# A helical minibinder against a Dyadobacter ADF-H domain

A methionine lies at the middle of this site, on a target helix that also presents two neighboring phenylalanines. The target is an ADF-H domain-containing protein from Dyadobacter, and the sequence shown may be just one domain of it. The binder is a 63-residue miniprotein with three helices.

Target: MKTSSTSPTADSITRIGKFLNAEGQVHAVLSYNGSKNYLLMKWIGYSTDSEIIVALESMKKWSQSQGKARKLRFHVHDTKEVEGSWAGAMDYICNDFFPECHQAGLSCNISIISPDFFSKMASVTLFNQHGATVPTVLVNTLREAESFIAERQAKEA

Starting binder: NKVTKEELEALLEEARALSKNITEKHIEDARAIIALVPKDDPESKEILDEILDELNAKLKKKQ

Structure prediction before any mutation:
């Protein structure tokens, strides 16, 4: 029994999945941060609309099962390495993904903004305009996302 | 919550300053974004249409 692990310096991370594009390259990685209780999707390079939806279906299924059991309230999307636009998946995100994740307990989506103009245009223009059931917060870094989560969780305690 | 006018104007300035490699796919993506803006927000749509005009102008310059 290890009693000296009461102040860990590293988070408990579970790797849930990797998603490959048609060229066999990783375009998304899904993980769960158990120390801070959020689900993270990291997007890398270009993804087609169908590839985005496949990855998000996996995130949704985890959110509906393991996430619900853990009272998961936060998703984080790291889009810093994204190329191009995800606007083609927006109908799915707003009308299927967010409502179903919200039923499972999701209360806030956090997007780490891409420097890519088209991804930024989509983020600024579309999130929160359509009365989405899950509001989106835009941040610049993972640390900012984690600070937001910690603040919200402290208010619930 | 609506996107603010200030946020959209900042995007327009970025579009004007955008360095050059605009493709047809970029234009189609921008059009898809604009098509999702609610019709009851004509001010946002006007600024977004201006952004699309800037992007189209940059595409034409590559000819």

All structures here are predictions, and every verdict on binding is computed from them, not measured.

At the start, that methionine, the target's Met121, is surrounded by the binder's Leu11, Ala30, Ile33, Ile34 and Ile51. Binder Ala15, Leu18 and Leu55 lie against target Phe117, while Ile22 and His26 meet Phe118. Binder Glu14 forms a salt bridge with target Lys120. Each variant is built from the best design so far, called the baseline, and compared with it. Replacements always refer to binder residues.

## The first helix and its partners across the site

For the variant combining Asn1 to Gln, Leu8 to Met and Leu55 to Met, the predicted strength of binding shrinks. Gln1 reaches target Pro135, where Asn1 only grazed Asn128 and Gln129, and position 8 stays marginal. Leu55 lay against both target phenylalanines, but Met55 keeps only Phe118, and binder Ala30 and Ile34 lose Met121. Looser central packing may outweigh the gains at the edge, though no single replacement can be blamed.

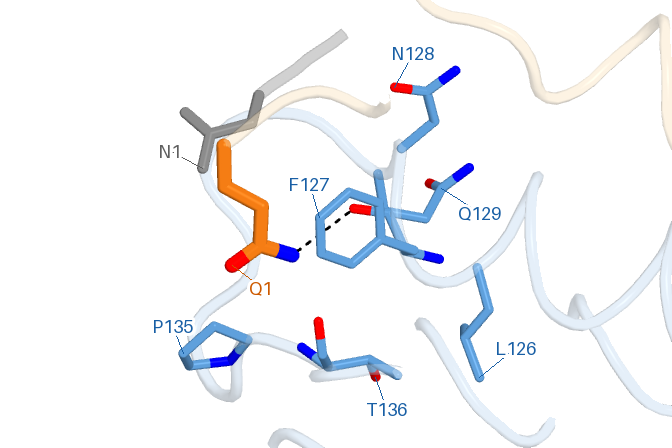
Asn1 to Gln near target Asn128, Gln129 and Pro135, with the old side chain in gray, the new one in orange and target residues in blue. Dashes in these pictures mark polar contacts in a single prediction; some don't hold up in repeat predictions, and the text doesn't count them.

For Val3 to Met, Ala15 to Tyr and Leu36 to Ala together, the model expects binding to fall sharply. It cannot place this variant reliably, so only the old contacts offer clues: Val3 with target Val124, Ala15 with Phe117, and Leu36 with Met90 and Leu126. Tyrosine may crowd Phe117, and alanine gives up most of a hydrophobic side chain, but these possibilities cannot be separated.

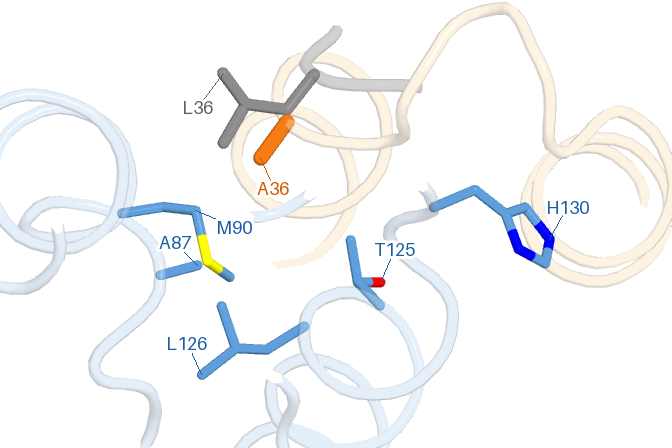
Leu36 to Ala, shown with target Met90, Thr125 and Leu126.

With Ala15 to Lys and Leu18 to Ile, the modelled association with the target seems to deteriorate greatly. Again no dependable pose emerges. Both original residues rest on target Phe117, and Leu18 also touches Phe118. Lysine brings length and charge to this nonpolar patch, while isoleucine branches closer to the backbone than leucine. Both variants that enlarge Ala15 fare badly, which suggests limited room, although each carries other changes.

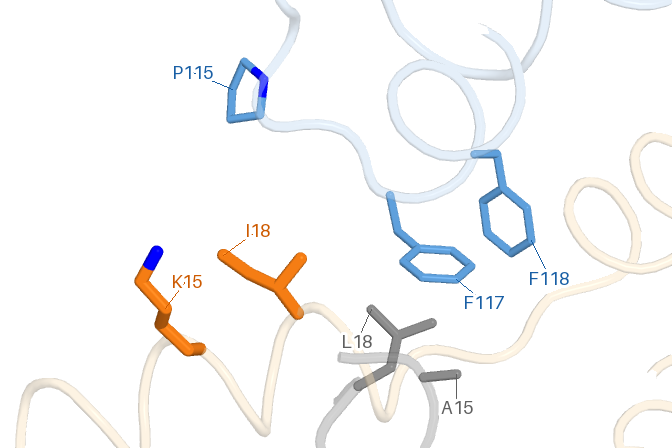
Ala15 to Lys and Leu18 to Ile, laid onto the baseline pose beside target Phe117 and Phe118.

Versus the baseline, the variant with Glu7 to Leu and Leu36 to Phe is predicted to bind better. Glu7 hardly reached target Val124, whereas Leu7 settles against Val124 and Phe127, a nonpolar surface suited to leucine. In the second helix, Phe36 keeps target Met90 and trades Leu126 for Asp91. Binder Leu8 takes up contact with Val124 as Val3 and Leu11 lose it, and Pro38 meets target Gln129. Either replacement could account for the gain, and both enter the baseline.

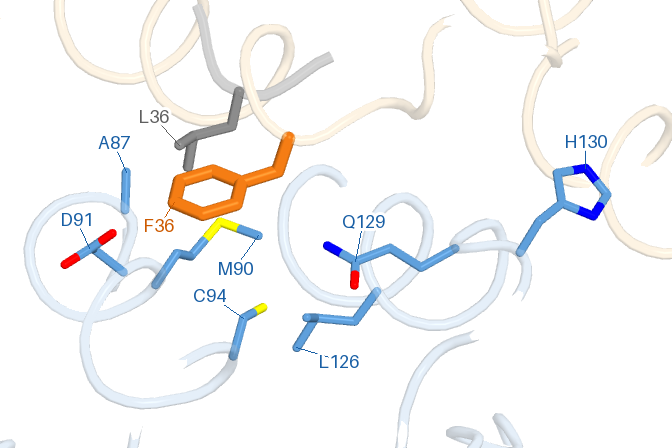
Leu36 to Phe among target Met90, Asp91, Cys94 and Leu126.

If Leu8 to Phe, Glu14 to Asn and Asp29 to Arg are tested together, the computed binding should come out far behind the baseline. The variant has no trustworthy pose. In the baseline, Leu8 touches target Val124, Glu14 pairs with Lys120, and Asp29 sits against Ser85. Neutral asparagine cannot keep the salt bridge, arginine reverses a charge while adding bulk, and phenylalanine needs more room than leucine. Any of these might disrupt the fit.

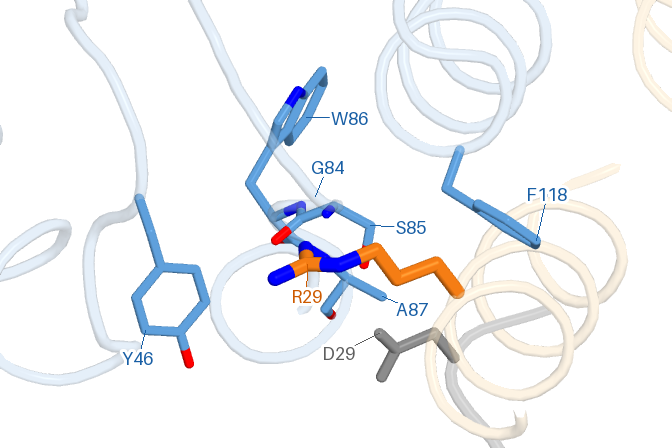
Asp29 to Arg, superimposed on the baseline pose near target Ser85, Trp86 and Ala87.

## Around the target's Met121 and Phe118

For the Ile34 to Ser and Asp40 to Glu variant, the predicted strength of binding persists. Ser34 gives up the contact that Ile34 made with target Met121, and neither acid at loop position 40 engages the target consistently. Binder Leu11 regains Val124, while Pro38 loses Gln129. Ile34 appears dispensable here, perhaps because other residues still cover the methionine. The baseline is unchanged.

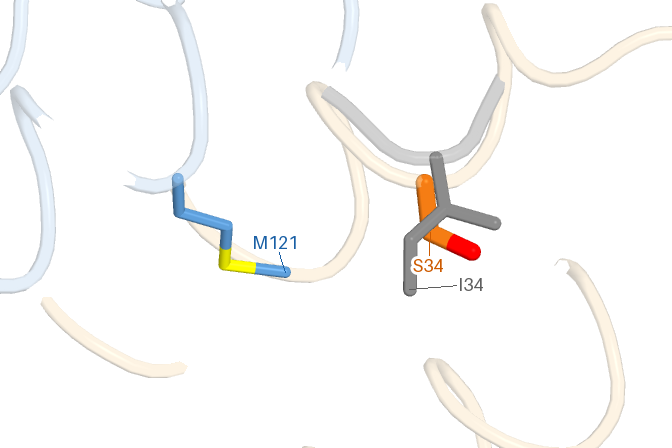
Ile34 to Ser beside target Met121.

For Leu48 to Tyr, the model expects binding to rise. Leu48, in the third helix, only skimmed target Met121 and Thr125. The longer tyrosine packs against Met121 and forms a hydrogen bond with Thr125, while binder Pro38 shifts from Gln129 to Asn128. This replacement is made alone, so the gain is its own. The likely reason is that a ring tipped with a hydroxyl suits a place where nonpolar and polar side chains adjoin. Tyr48 is carried forward.

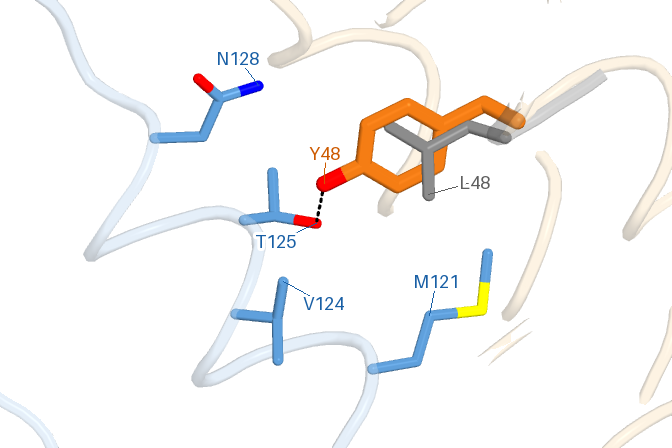
Leu48 to Tyr with target Met121, Val124, Thr125 and Asn128.

With Val3 to Asp and Ala30 to Glu, the predicted association seems to deteriorate. Val3, by now resting on target Phe127, gives way to an aspartate with no lasting contact. Glu30 keeps Met121 and adds Phe118, but puts a charge between hydrophobic side chains, where shedding water is probably costly. Binder Asp29 loses its hydrogen bond to Ser85, Ile33 loses Ala122, and Ile34 loses Met121. New contacts from Thr4 to Asn128 and from Leu7 to Val124 evidently do not compensate.

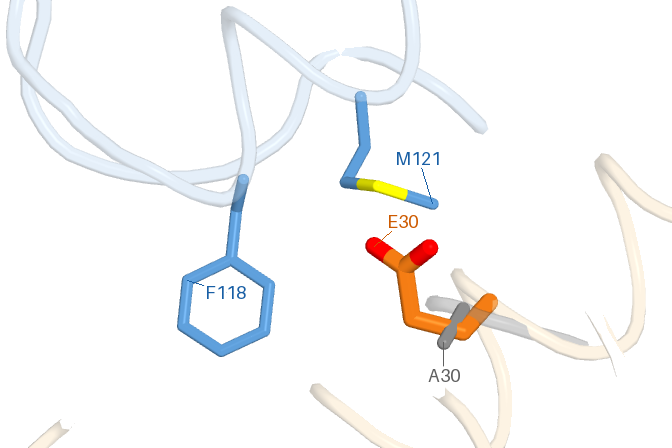
Ala30 to Glu next to target Phe118 and Met121.

Versus the baseline, His26 to Asp is expected to bind about equally well. Aspartate touches target Phe118 as histidine did, so the histidine ring does not seem essential. A salt bridge between binder Lys20 and target Asp116 disappears without evident cost. His26 stays.

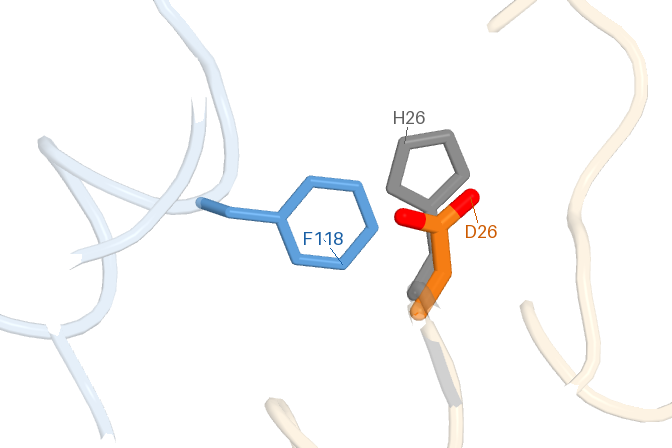
His26 to Asp against target Phe118.

## The second helix and the flanks of the site

If Val3 to Glu, Ala32 to Ile and Ile33 to Leu are tested together, the model should place them ahead of the baseline. Ile32 rests on target Ala87, which alanine scarcely reached. Leu33 keeps the same partners as isoleucine: Ala87, Met90, Met121, Ala122 and Thr125. Glu3 retains Phe127, unlike the earlier aspartate, perhaps thanks to its extra methylene.

Elsewhere, binder Thr4 gains a hydrogen bond to Asn128 and Leu7 picks up Val124. Ile34 loses Met121, and hydrogen bonds from Asp41 to His130 and from Ser44 to Asn128 vanish. Better coverage of Ala87 is a plausible source of the gain, but no replacement is isolated. All three join the baseline.

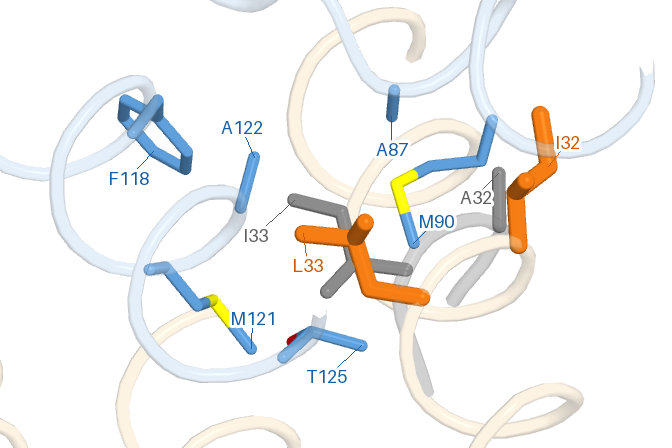
Ile33 to Leu and Ala32 to Ile, with target Ala87, Met90, Met121, Ala122 and Thr125.

For His26 to Asp on this new baseline, the computed strength of binding persists. Contact with target Phe118 survives, while the bridge from binder Lys20 to Asp116 and the hydrogen bond from Asp29 to Ser85 both drop out. Those polar links seem to contribute little, and the replacement is not kept.

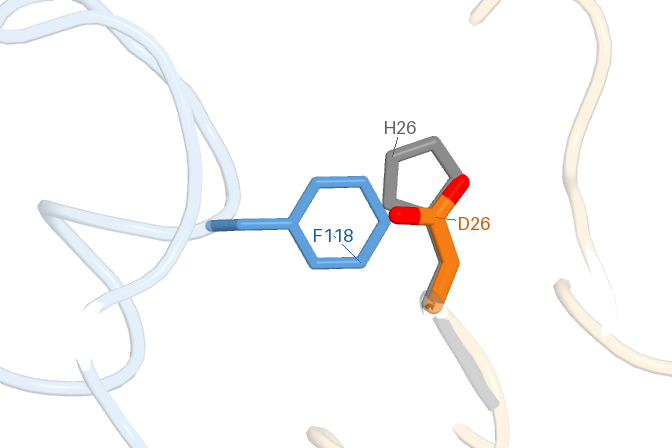
His26 to Asp and the neighboring target Phe118.

For His26 to Asp paired with Phe36 to Trp, the model expects binding to hold. Asp26 still meets target Phe118. Trp36 reproduces the contacts of phenylalanine, lying against Met90, Asp91 and Cys94 with a backbone hydrogen bond to Gln129. Binder Tyr48 gains a hydrogen bond to the backbone of Thr125, and Asp29 loses its bond to Ser85. The baseline stands.

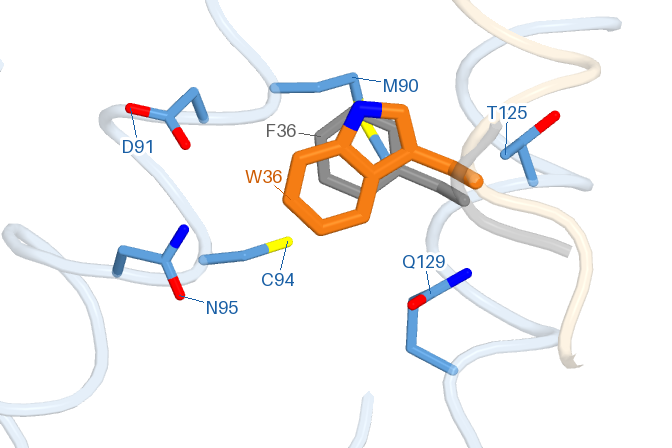
Phe36 to Trp beside target Met90, Asp91, Cys94 and Gln129.

With Ser44 to Met, the modelled association seems to deteriorate. Serine, in the third helix, only brushed target Asn128, and methionine packs against it. The contacts do not explain the decline, though a polar amide may offer little to a hydrophobic side chain.

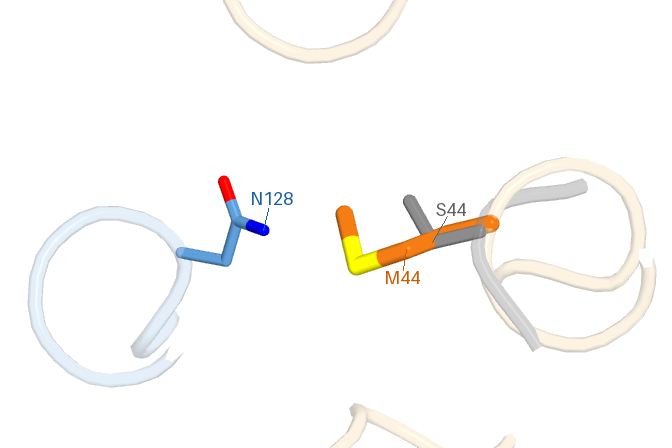
Ser44 to Met near target Asn128.

Versus the baseline, Phe36 to Trp alone is predicted to bind about as well. Its target partners remain Met90, Asp91, Cys94 and Gln129, and binder Asp41 adds a hydrogen bond to Asn128. The larger ring fits but finds no new partner, which may be why it brings no advantage. Phe36 remains.

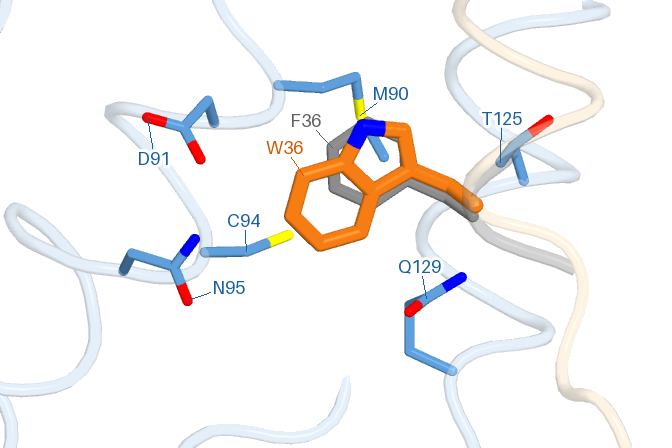
Phe36 to Trp on its own, with target Met90, Asp91, Cys94 and Gln129.

If Leu33 to Tyr is tested, its predicted binding should come out behind the baseline. Tyrosine keeps all of leucine's partners and adds hydrogen bonds to target Ser85 and the backbone of Trp86 and Ala87. The added contacts therefore do not account for the result. A space that accepts isoleucine and leucine may be too tight for the ring, or burying the hydroxyl may cost more than its bonds return.

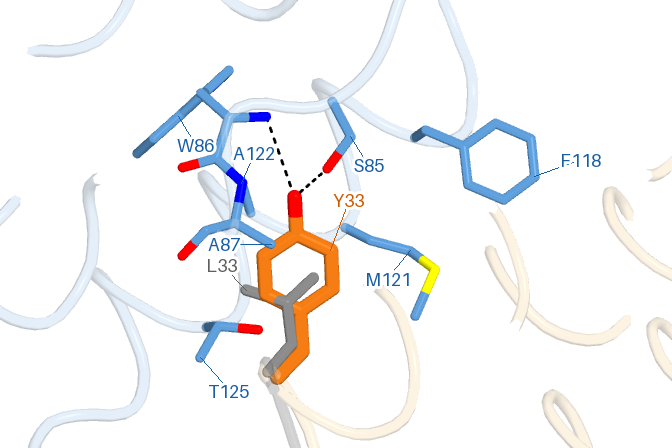
Leu33 to Tyr among target Ser85, Trp86, Ala87, Met121 and Thr125.

For the variant with His26 to Asp, Ala30 to Val and Phe36 to Trp, the expected strength of binding persists. Asp26 and Trp36 keep the contacts of the residues they replace, while the binder's polar links to target Asp116 and Ser85 are lost. Val30 touches Phe118 as well as Met121. Glutamate did the same in a variant with weaker predicted binding, so an uncharged side chain may be easier to accommodate here. None of these replacements is adopted.

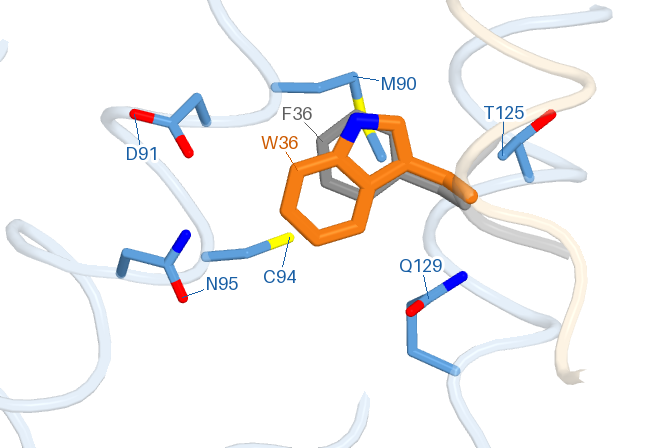
Phe36 to Trp in the three-replacement variant, near target Met90, Asp91 and Cys94.

## What the target asks of a binder

The best design overall carries Val3 to Glu, Glu7 to Leu, Ala32 to Ile, Ile33 to Leu, Leu36 to Phe and Leu48 to Tyr. It is predicted to bind far better than the starting design, and its interface is modelled with confidence.

Final binder: NKETKELLEALLEEARALSKNITEKHIEDARILIAFVPKDDPESKEIYDEILDELNAKLKKKQ

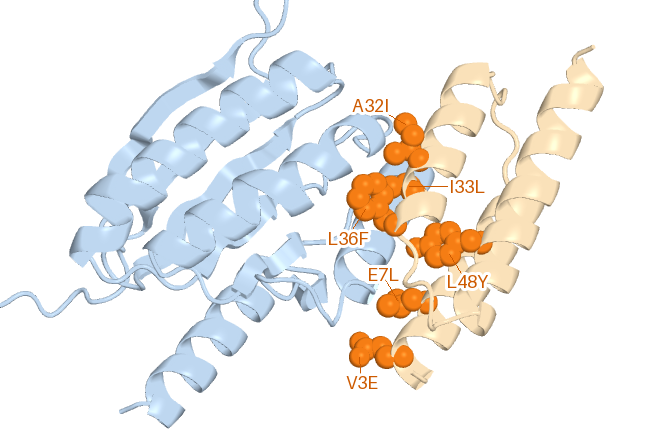
The whole final complex, with the target in pale blue, the binder in pale orange and side chains that differ from the start as orange spheres.

The predictions favor close hydrophobic coverage of the target's Phe117, Phe118 and Met121, supplied by binder Leu11, Ala15, Leu18, Ile22, Ala30, Leu33, Ile51 and Leu55. Position 33 suits a branched aliphatic residue, and position 30 a small nonpolar one. The clearest single gain is tyrosine at 48, which spans target Met121 and Thr125.

On the flanks, the favored designs put leucine at 7 against target Val124 and Phe127, isoleucine at 32 against Ala87, and phenylalanine or tryptophan at 36 against Met90, though these gains all arrive alongside other changes. Binder positions 26, 34 and 40 tolerate the replacements tried.

The predictions argue against tyrosine at 33 and methionine at 44, even though both add contacts. On evidence from combined replacements only, they also discourage enlarging Ala15, placing a charge at 30, putting arginine at 29, or giving up the salt bridge between binder Glu14 and target Lys120.